# Fitting a nanobody to a bacterial tRNA-binding protein

How does a binder grip a surface where opposite charges sit among greasy side chains? This site on a bacterial tRNA-binding protein mixes basic, acidic and hydrophobic groups, and a nanobody covering it has to satisfy each kind without crowding the others. All the structures here, and every gain, loss or tie, are computed estimates rather than measurements.

The target sequence: MASIDDFQALDIRAGTITASKDFPEAVKPAYQLWIDFGEALGQKKSSAQLTDLYTKEELIGKQVLAVVNFPDRQIAGFRSEVLVLGLYSENGVVLIQPDKQIYNGSKLG

The starting nanobody: QVQLVESGGGLVQPGGSLRLSCAASGFTIDEYRMYWVRQAPGKGPEWLSHMTRGRKKPKYTDSVKGRFTISRDNAKNTLYLQMNSLKPDDTAVYYCVADPDLYDEGDYWGQGTQVTVSS

Co-folded model of the target and the binder:
């Protein structure tokens, strides 16, 4: 059973994808993403498994939610700093986005 | 306990076929993304195919598209890889992988089954 303390331990922020690249070295199909989380958090990188439903080009400019307080991960030589959140669907992973445009770095609560 | 057990590998001539099975226990196979990955001697792992959750159209890497077919039987809790028109370059250990989340850590791997394609 999860507690409110478990929820509050996660630091989840909104950010805007500013760049994306193919990630052929990854074992599981993924893109490399650069995401702007505002002035305080800055730009962060992520390996994100979004290739089923998204082209890398259409991702640029989208706002996403990501966990920003996990330890960094090395994935095939790429340092992944945040976990971009998504939902499993029949056709692939669907991004979670803010319903309205919001400042980068806004905290989920 | 989550366990994945691959079977059905073996020695086959070029042009031949094999059907790999991956029996899953400790979870129901449609709860996770399921992958086939292979590793040839001296090389890194290579993603071949995966199924997403539910009733899914599978995805394939270009080198196996049209020759390999991923499928599952939820009643038997088993993932399959049908491999046709096998080539010597398909020689590898084949792994079934279950992906419980997007964190890209804590994936479950089977022990692997050897496929050897040789005259």
């Amino acid at each position: 059973m999860a507690s409110i303390d478990d929820f509050q331990a996660l630091d989840i922020r909104a950010g805007t994808i500013t760049a994306s690249k193919d990630f052929p070295e990854a074992v599981k199909p993924a893109y490399q993403l650069w995401i702007d989380f505002g002035e305080a958090l800055g730009q962060k990188k992520s390996s994100a498994q979004l290739t089923d439903l998204y082209t890398k080009e259409e991702l640029i400019g989208k706002q996403v939610l990501a966990v920003v307080n996990f330890p960094d991960r090395q994935i095939a030589g790429f340092r992944s700093e945040v976990l971009v959140l998504g939902l499993y669907s029949e056709n692939g992973v669907v991004l979670i986005q803010p319903d309205k445009q919001i400042y980068n770095g806004s905290k989920l609560g | 306990q989550v366990q994945l057990v691959e079977s059905g590998g073996g020695l086959v001539q070029p042009g031949g076929s094999l059907r790999l099975s991956c029996a899953a226990s400790g979870f129901t196979i449609d709860e996770y993304r399921m992958y086939w990955v292979r590793q040839a001697p001296g090389k890194g792992p290579e993603w071949l195919s995966h199924m997403t959750r539910g009733r899914k159209k599978p995805k394939y890497t270009d080198s196996v598209k049209g020759r390999f077919t991923i499928s599952r039987d939820n009643a038997k809790n088993t993932l399959y890889l049908q491999m046709n028109s096998l080539k010597p370059d398909d020689t590898a250990v084949y792994y079934c992988v279950a992906d419980p989340d997007l964190y890209d850590e804590g994936d479950y791997w089977g022990q692997g089954t050897q496929v050897t394609v040789s005259s």

Numbering runs sequentially along each chain, without an antibody scheme. Target residues are labelled as such, and all others belong to the binder. At the start, CDR3 reaches target K28, R73 and Y88, CDR1 meets target Q49, and CDR2 lies by target D52 and E90. Each design modifies the best so far, the incumbent.

## Around target Y88 and E90

What does R53N+R55K do to CDR2? R53 packs against target Y88, while R55 only grazes target E90.

Result: Predicted affinity is essentially unchanged, and the starting design stays. N53 still meets target Y88, and K55 remains peripheral, suggesting that neither arginine is essential.

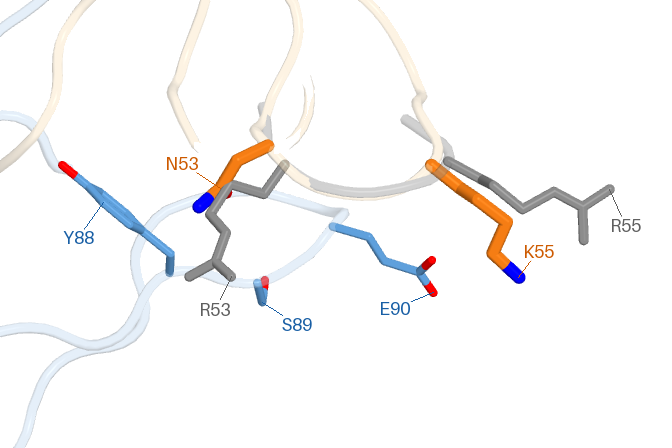
R53N+R55K beside target Y88, S89 and E90, with old side chains in gray, new ones in orange and target residues in blue. Only one of the repeated predictions is pictured each time, with dashes for its possible hydrogen bonds; some don't hold up in repeat predictions, and the text doesn't count them.

How does K56V+L102M fare? K56 rests on target E90. L102 packs against target G86, Y88 and V93, and its backbone hydrogen-bonds to that tyrosine.

Result: Predicted binding holds level, so neither substitution is kept. V56 shifts to target N91, and M102 reproduces leucine's contacts, as one flexible hydrophobic side chain might when replacing another.

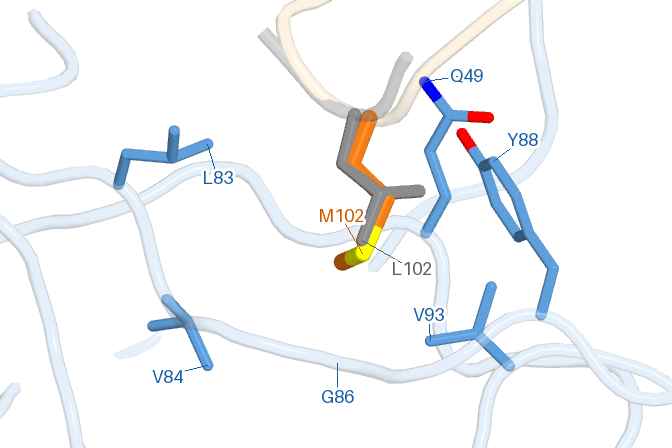
L102M among target G86, Y88 and V93.

What happens when R53I+D99Q removes two charges? R53 lies on target Y88, and D99 forms a salt bridge with target K28.

Result: A predicted gain makes this the incumbent. I53 keeps the tyrosine contact, while Q99 packs on target K28 and hydrogen-bonds to target Q49. R33 trades target Q49 for a salt bridge with target D52. Isoleucine plausibly suits an aromatic neighbor, and D104 and D107 may already supply enough negative charge, but the two substitutions share the credit.

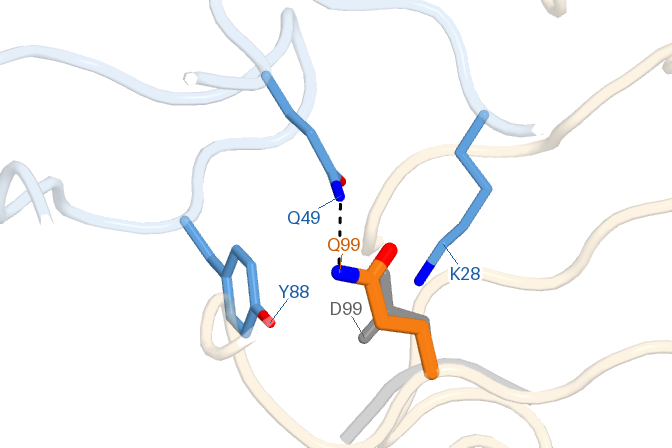
D99Q with target K28, Q49 and Y88.

What follows from the larger side chains of I53Y+D101R? I53 packs on target Y88, which D101 only brushes.

Result: The design is predicted to bind more weakly and is dropped. It yields no reliable pose, so contacts cannot explain the loss.

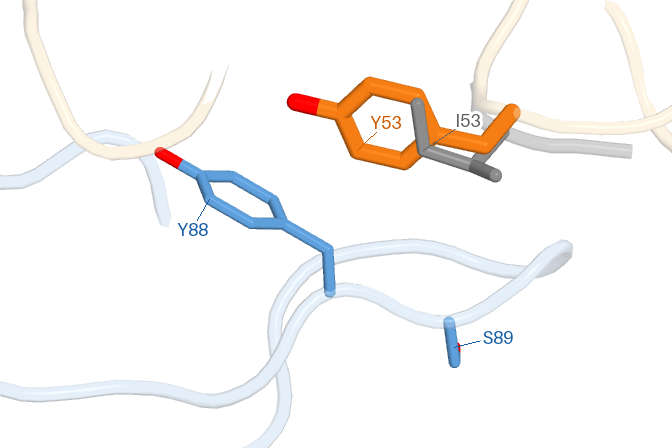
I53Y near target Y88 and S89.

## Around target K28 and R73

What does T52G+D104E change? T52 hydrogen-bonds to the backbone of target E90. D104 makes a salt bridge with target K28, packs on target I75 and bonds through its backbone to target R73.

Result: Predicted affinity decreases, and the incumbent stands. G52 has no steady contact. E104 keeps target I75 and meets target Q49, but loses the salt bridge and backbone bond. Its extra methylene may misplace the charge, although the missing threonine could also matter.

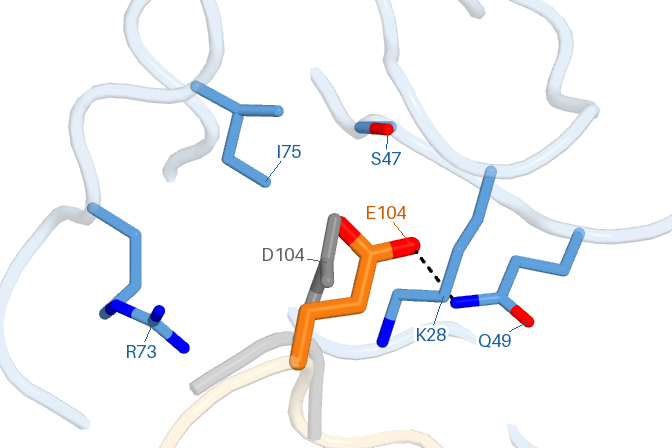
D104E among target K28, Q49, R73 and I75.

Where does Q99D+E105Y lead? Q99 contacts target K28 and Q49, while E105 lies against target R73.

Result: The pair is predicted to weaken binding and is discarded. Without a trustworthy pose, the cost of restoring aspartate cannot be separated from that of adding tyrosine.

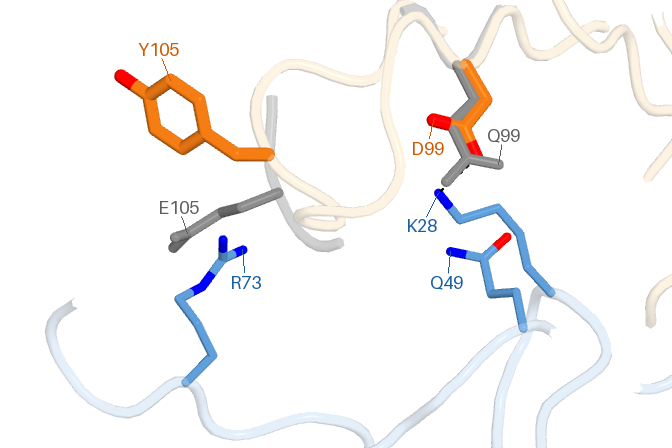
Q99D+E105Y near target K28, Q49 and R73.

Can the aromatic ring move one position along, as in Y103Q+D104W? Y103 packs on target F70 and R73, and D104 pairs with target K28.

Result: The predicted loss is large, and the incumbent remains. No dependable pose emerges, though removing both a packing ring and a paired charge is a plausible cause.

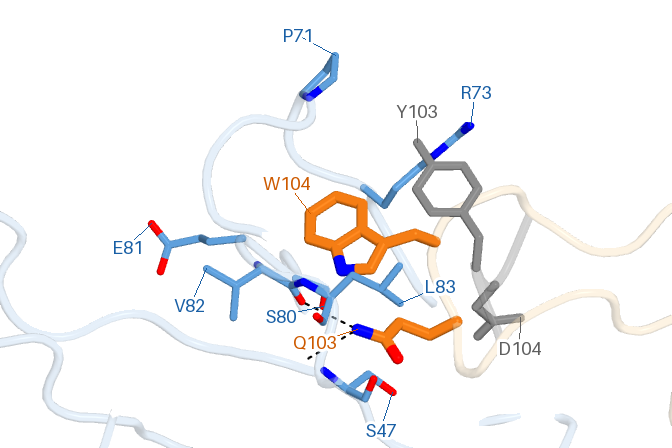
Y103Q+D104W near target P71, R73 and L83.

How about two acids there, with Y103D+D104E? The substitutions replace the ring against target F70 and R73 and lengthen the partner of target K28.

Result: Predicted affinity falls sharply, so this pair is also set aside. The pose is again too uncertain to read, but negative charge alone seems insufficient for this partly basic patch.

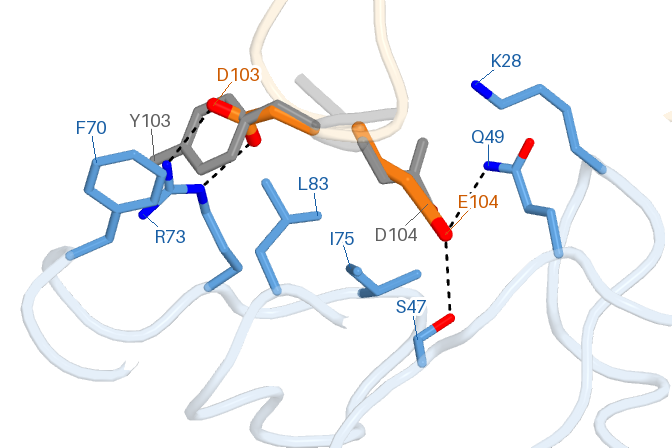
Y103D+D104E near target K28, F70, R73 and L83.

What comes of D101T+E105D? D101 makes only glancing contact with target Y88, and E105 packs on target R73 without a salt bridge.

Result: This design is predicted to bind more tightly and becomes the incumbent. The T101 backbone hydrogen-bonds to target Y88, and D105 forms a salt bridge with target R73, although D104 loses its backbone bond there. The shorter acid may position its charge better, while threonine removes a charge with no apparent partner. Either could contribute.

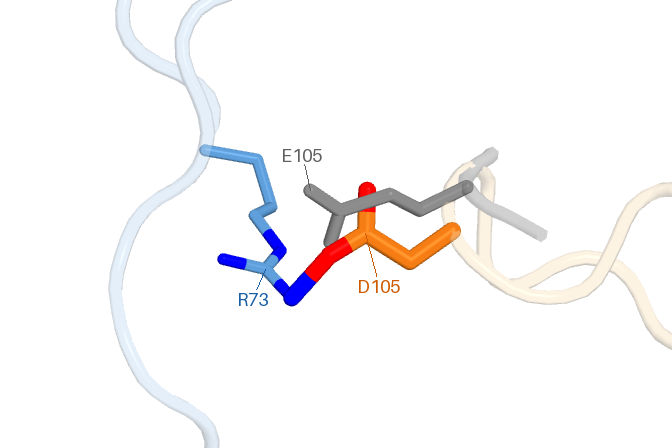
E105D beside target R73.

What does Y103D+D104P do in this setting? Y103 now packs on target F70, R73 and L83 and hydrogen-bonds to the arginine. D104 engages target K28, Q49 and I75.

Result: Binding is predicted to weaken, and neither substitution survives. D103 gains a salt bridge with target R73 but leaves target F70, while P104 retains only target I75. The new ion pair apparently cannot repay the lost packing and polar bonds.

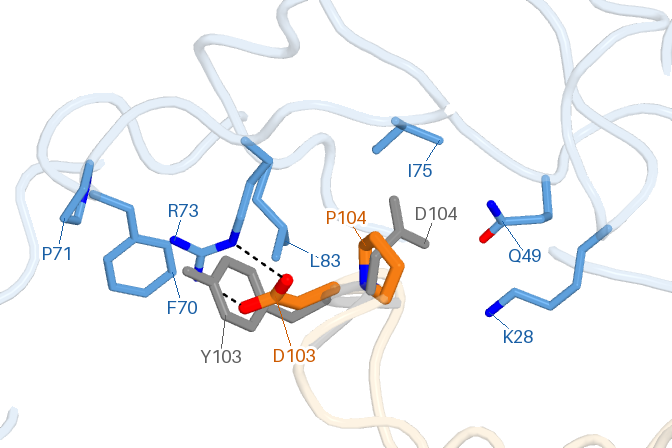
Y103D+D104P among target K28, F70, R73, I75 and L83.

## From target D52 and N91 across to R73

How does CDR1 respond to R33Y+Y35Q? R33 bridges to target D52 and packs on target Y88 and V93. Y35 lies on target K28 and hydrogen-bonds to target Q49.

Result: A steep predicted loss leaves the incumbent in place. Y33 keeps the packing and bonds to the backbone of target V93, but the salt bridge disappears. Q35 loses the bond to target Q49. Those two polar links probably matter more than their replacement.

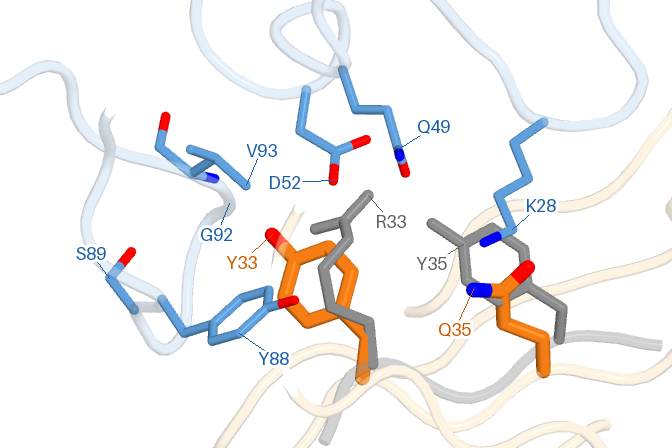
R33Y+Y35Q near target K28, Q49, D52, Y88 and V93.

What about adding one tyrosine and removing another, with K57Y+Y103E? K57 has no stable target contact, whereas Y103 sits against target F70, R73 and L83.

Result: The design is predicted to bind much more weakly and is rejected. Y57 reaches target N91. E103 bonds to target S47, S80 and R73, but leaves target F70, and D105 loses its salt bridge. The two acids may be competing for one arginine.

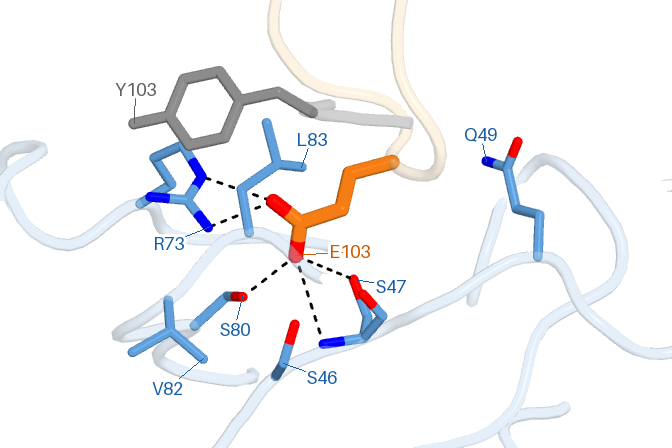
Y103E near target S47, R73, S80 and L83, with the old binder overlaid on the new pose.

What happens with neighboring glutamates, Y103E+D104E? Y103 covers target F70, R73 and L83, while D104 touches target K28, Q49 and I75.

Result: Predicted affinity decreases greatly, and the incumbent holds. E103 again takes target R73 as D105 loses its bridge. E104 bonds to the backbone of target V27 and K28 instead of pairing with the lysine's charge. The new hydrogen bonds appear to come from a less favorable loop arrangement.

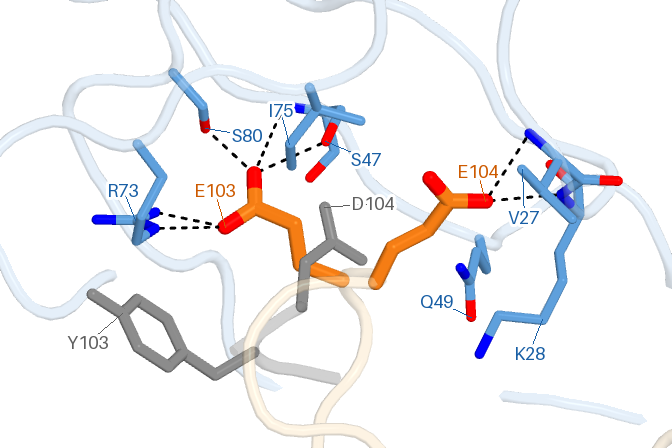
Y103E+D104E near target V27, K28, S47 and R73, with the old binder overlaid on the new pose.

How does T52E+K56N sit in CDR2? Both old residues pack on target E90, and T52 also hydrogen-bonds to its backbone.

Result: The pair is predicted to weaken binding considerably and is not retained. N56 bonds to the backbone of target E90, but E52 lands near target D52, which loses its hydrogen bond with H50. Repulsion between the acids is a likely cause, perhaps compounded by removing a lysine from this acidic region.

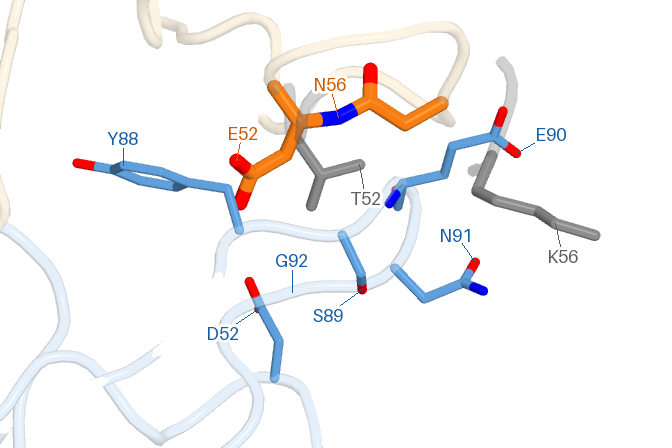
T52E+K56N near target D52, E90 and N91.

What does T52G+K57Y do to the same loop? T52 packs on target E90 and bonds to its backbone, while K57 has no lasting partner.

Result: Predicted affinity increases, giving a new incumbent. G52 barely meets the target, but Y57 packs on target E90 and N91, and I53 gains a backbone-to-backbone hydrogen bond with target S89. Glycine may let the loop settle while tyrosine adds surface. Each appeared earlier in a predicted loss, so those losses may reflect the accompanying substitutions, or these two may work best together.

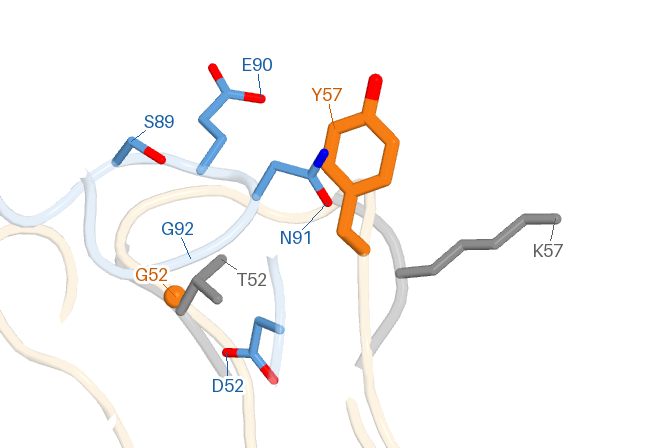
T52G+K57Y beside target S89, E90 and N91.

How do the opposite charges of G54R+Y103E fare? G54 just skims target E90, and Y103 packs on target F70, R73 and L83.

Result: A large predicted loss keeps the incumbent in place. R54 forms a salt bridge with target E90, and E103 forms one with target R73. However, the target F70 contact goes, as do the bonds from I53 to target S89 and Y35 to target Q49. Ion pairs again seem poor compensation for a disturbed fit.

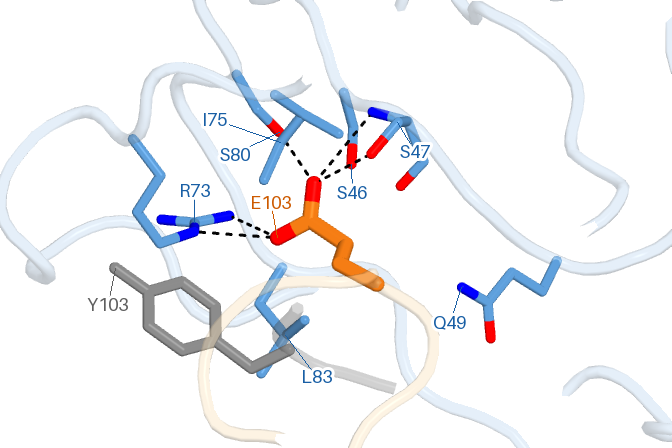
Y103E near target S47, R73, S80 and L83, with the old binder superimposed on the new pose.

What do two hydrophobic substitutions, R33L+G106F, bring? R33 pairs with target D52 and packs on target Y88 and V93. G106 makes no consistent contact.

Result: The design is predicted to bind more weakly, so the incumbent stays. L33 keeps only target Y88, F106 finds no steady partner, and Y35 loses its bond to target Q49. The missing salt bridge may again be costly.

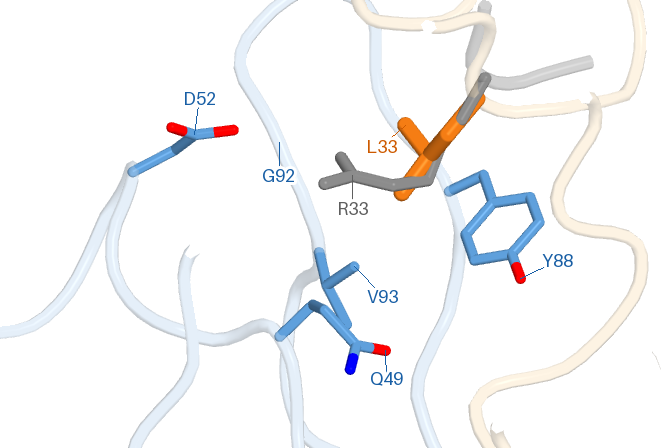
R33L near target D52, Y88 and V93.

## The whole interface

The best design carries T52G+R53I+K57Y+D99Q+D101T+E105D. It has a confidently modelled interface and is predicted to bind much more tightly than the start.

Its sequence: QVQLVESGGGLVQPGGSLRLSCAASGFTIDEYRMYWVRQAPGKGPEWLSHMGIGRKYPKYTDSVKGRFTISRDNAKNTLYLQMNSLKPDDTAVYYCVAQPTLYDDGDYWGQGTQVTVSS

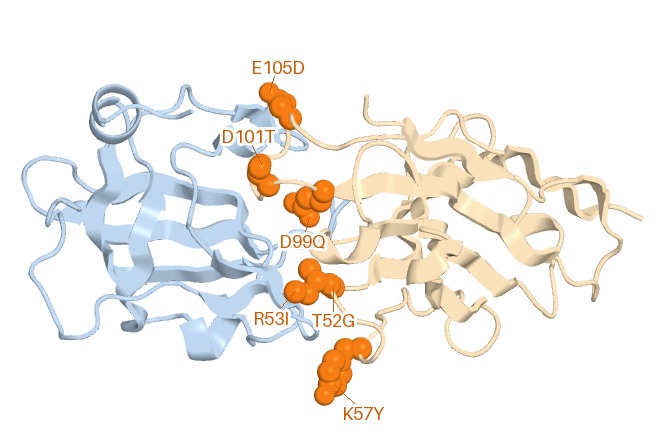
The final complex, with the target in pale blue, the binder in pale orange and side chains that differ from the start as orange spheres.

Because substitutions came in pairs, single-position preferences remain inferences. In CDR3, the predictions favor a hydrophobic residue at 102, leucine or methionine, against target Y88 and V93, and an aromatic Y103 against target F70, R73 and L83. They favor short acids at 104 and 105 for target K28 and R73, with D107 also serving the lysine, and neutral polar residues at 99 and 101.

Elsewhere, the predictions favor R33 paired with target D52 and Y35 bonded to target Q49. In CDR2, G52, I53 and Y57 together fit along target Y88 to N91. Framework V37, P45 and W47 pack on target V27 and P29, though they were never varied.

The changes to avoid are those that accompany predicted losses: trading the Y103 ring for an acid or amide, replacing D104 even with glutamate, removing the charge at 33, or putting an acid at 52 beside target D52.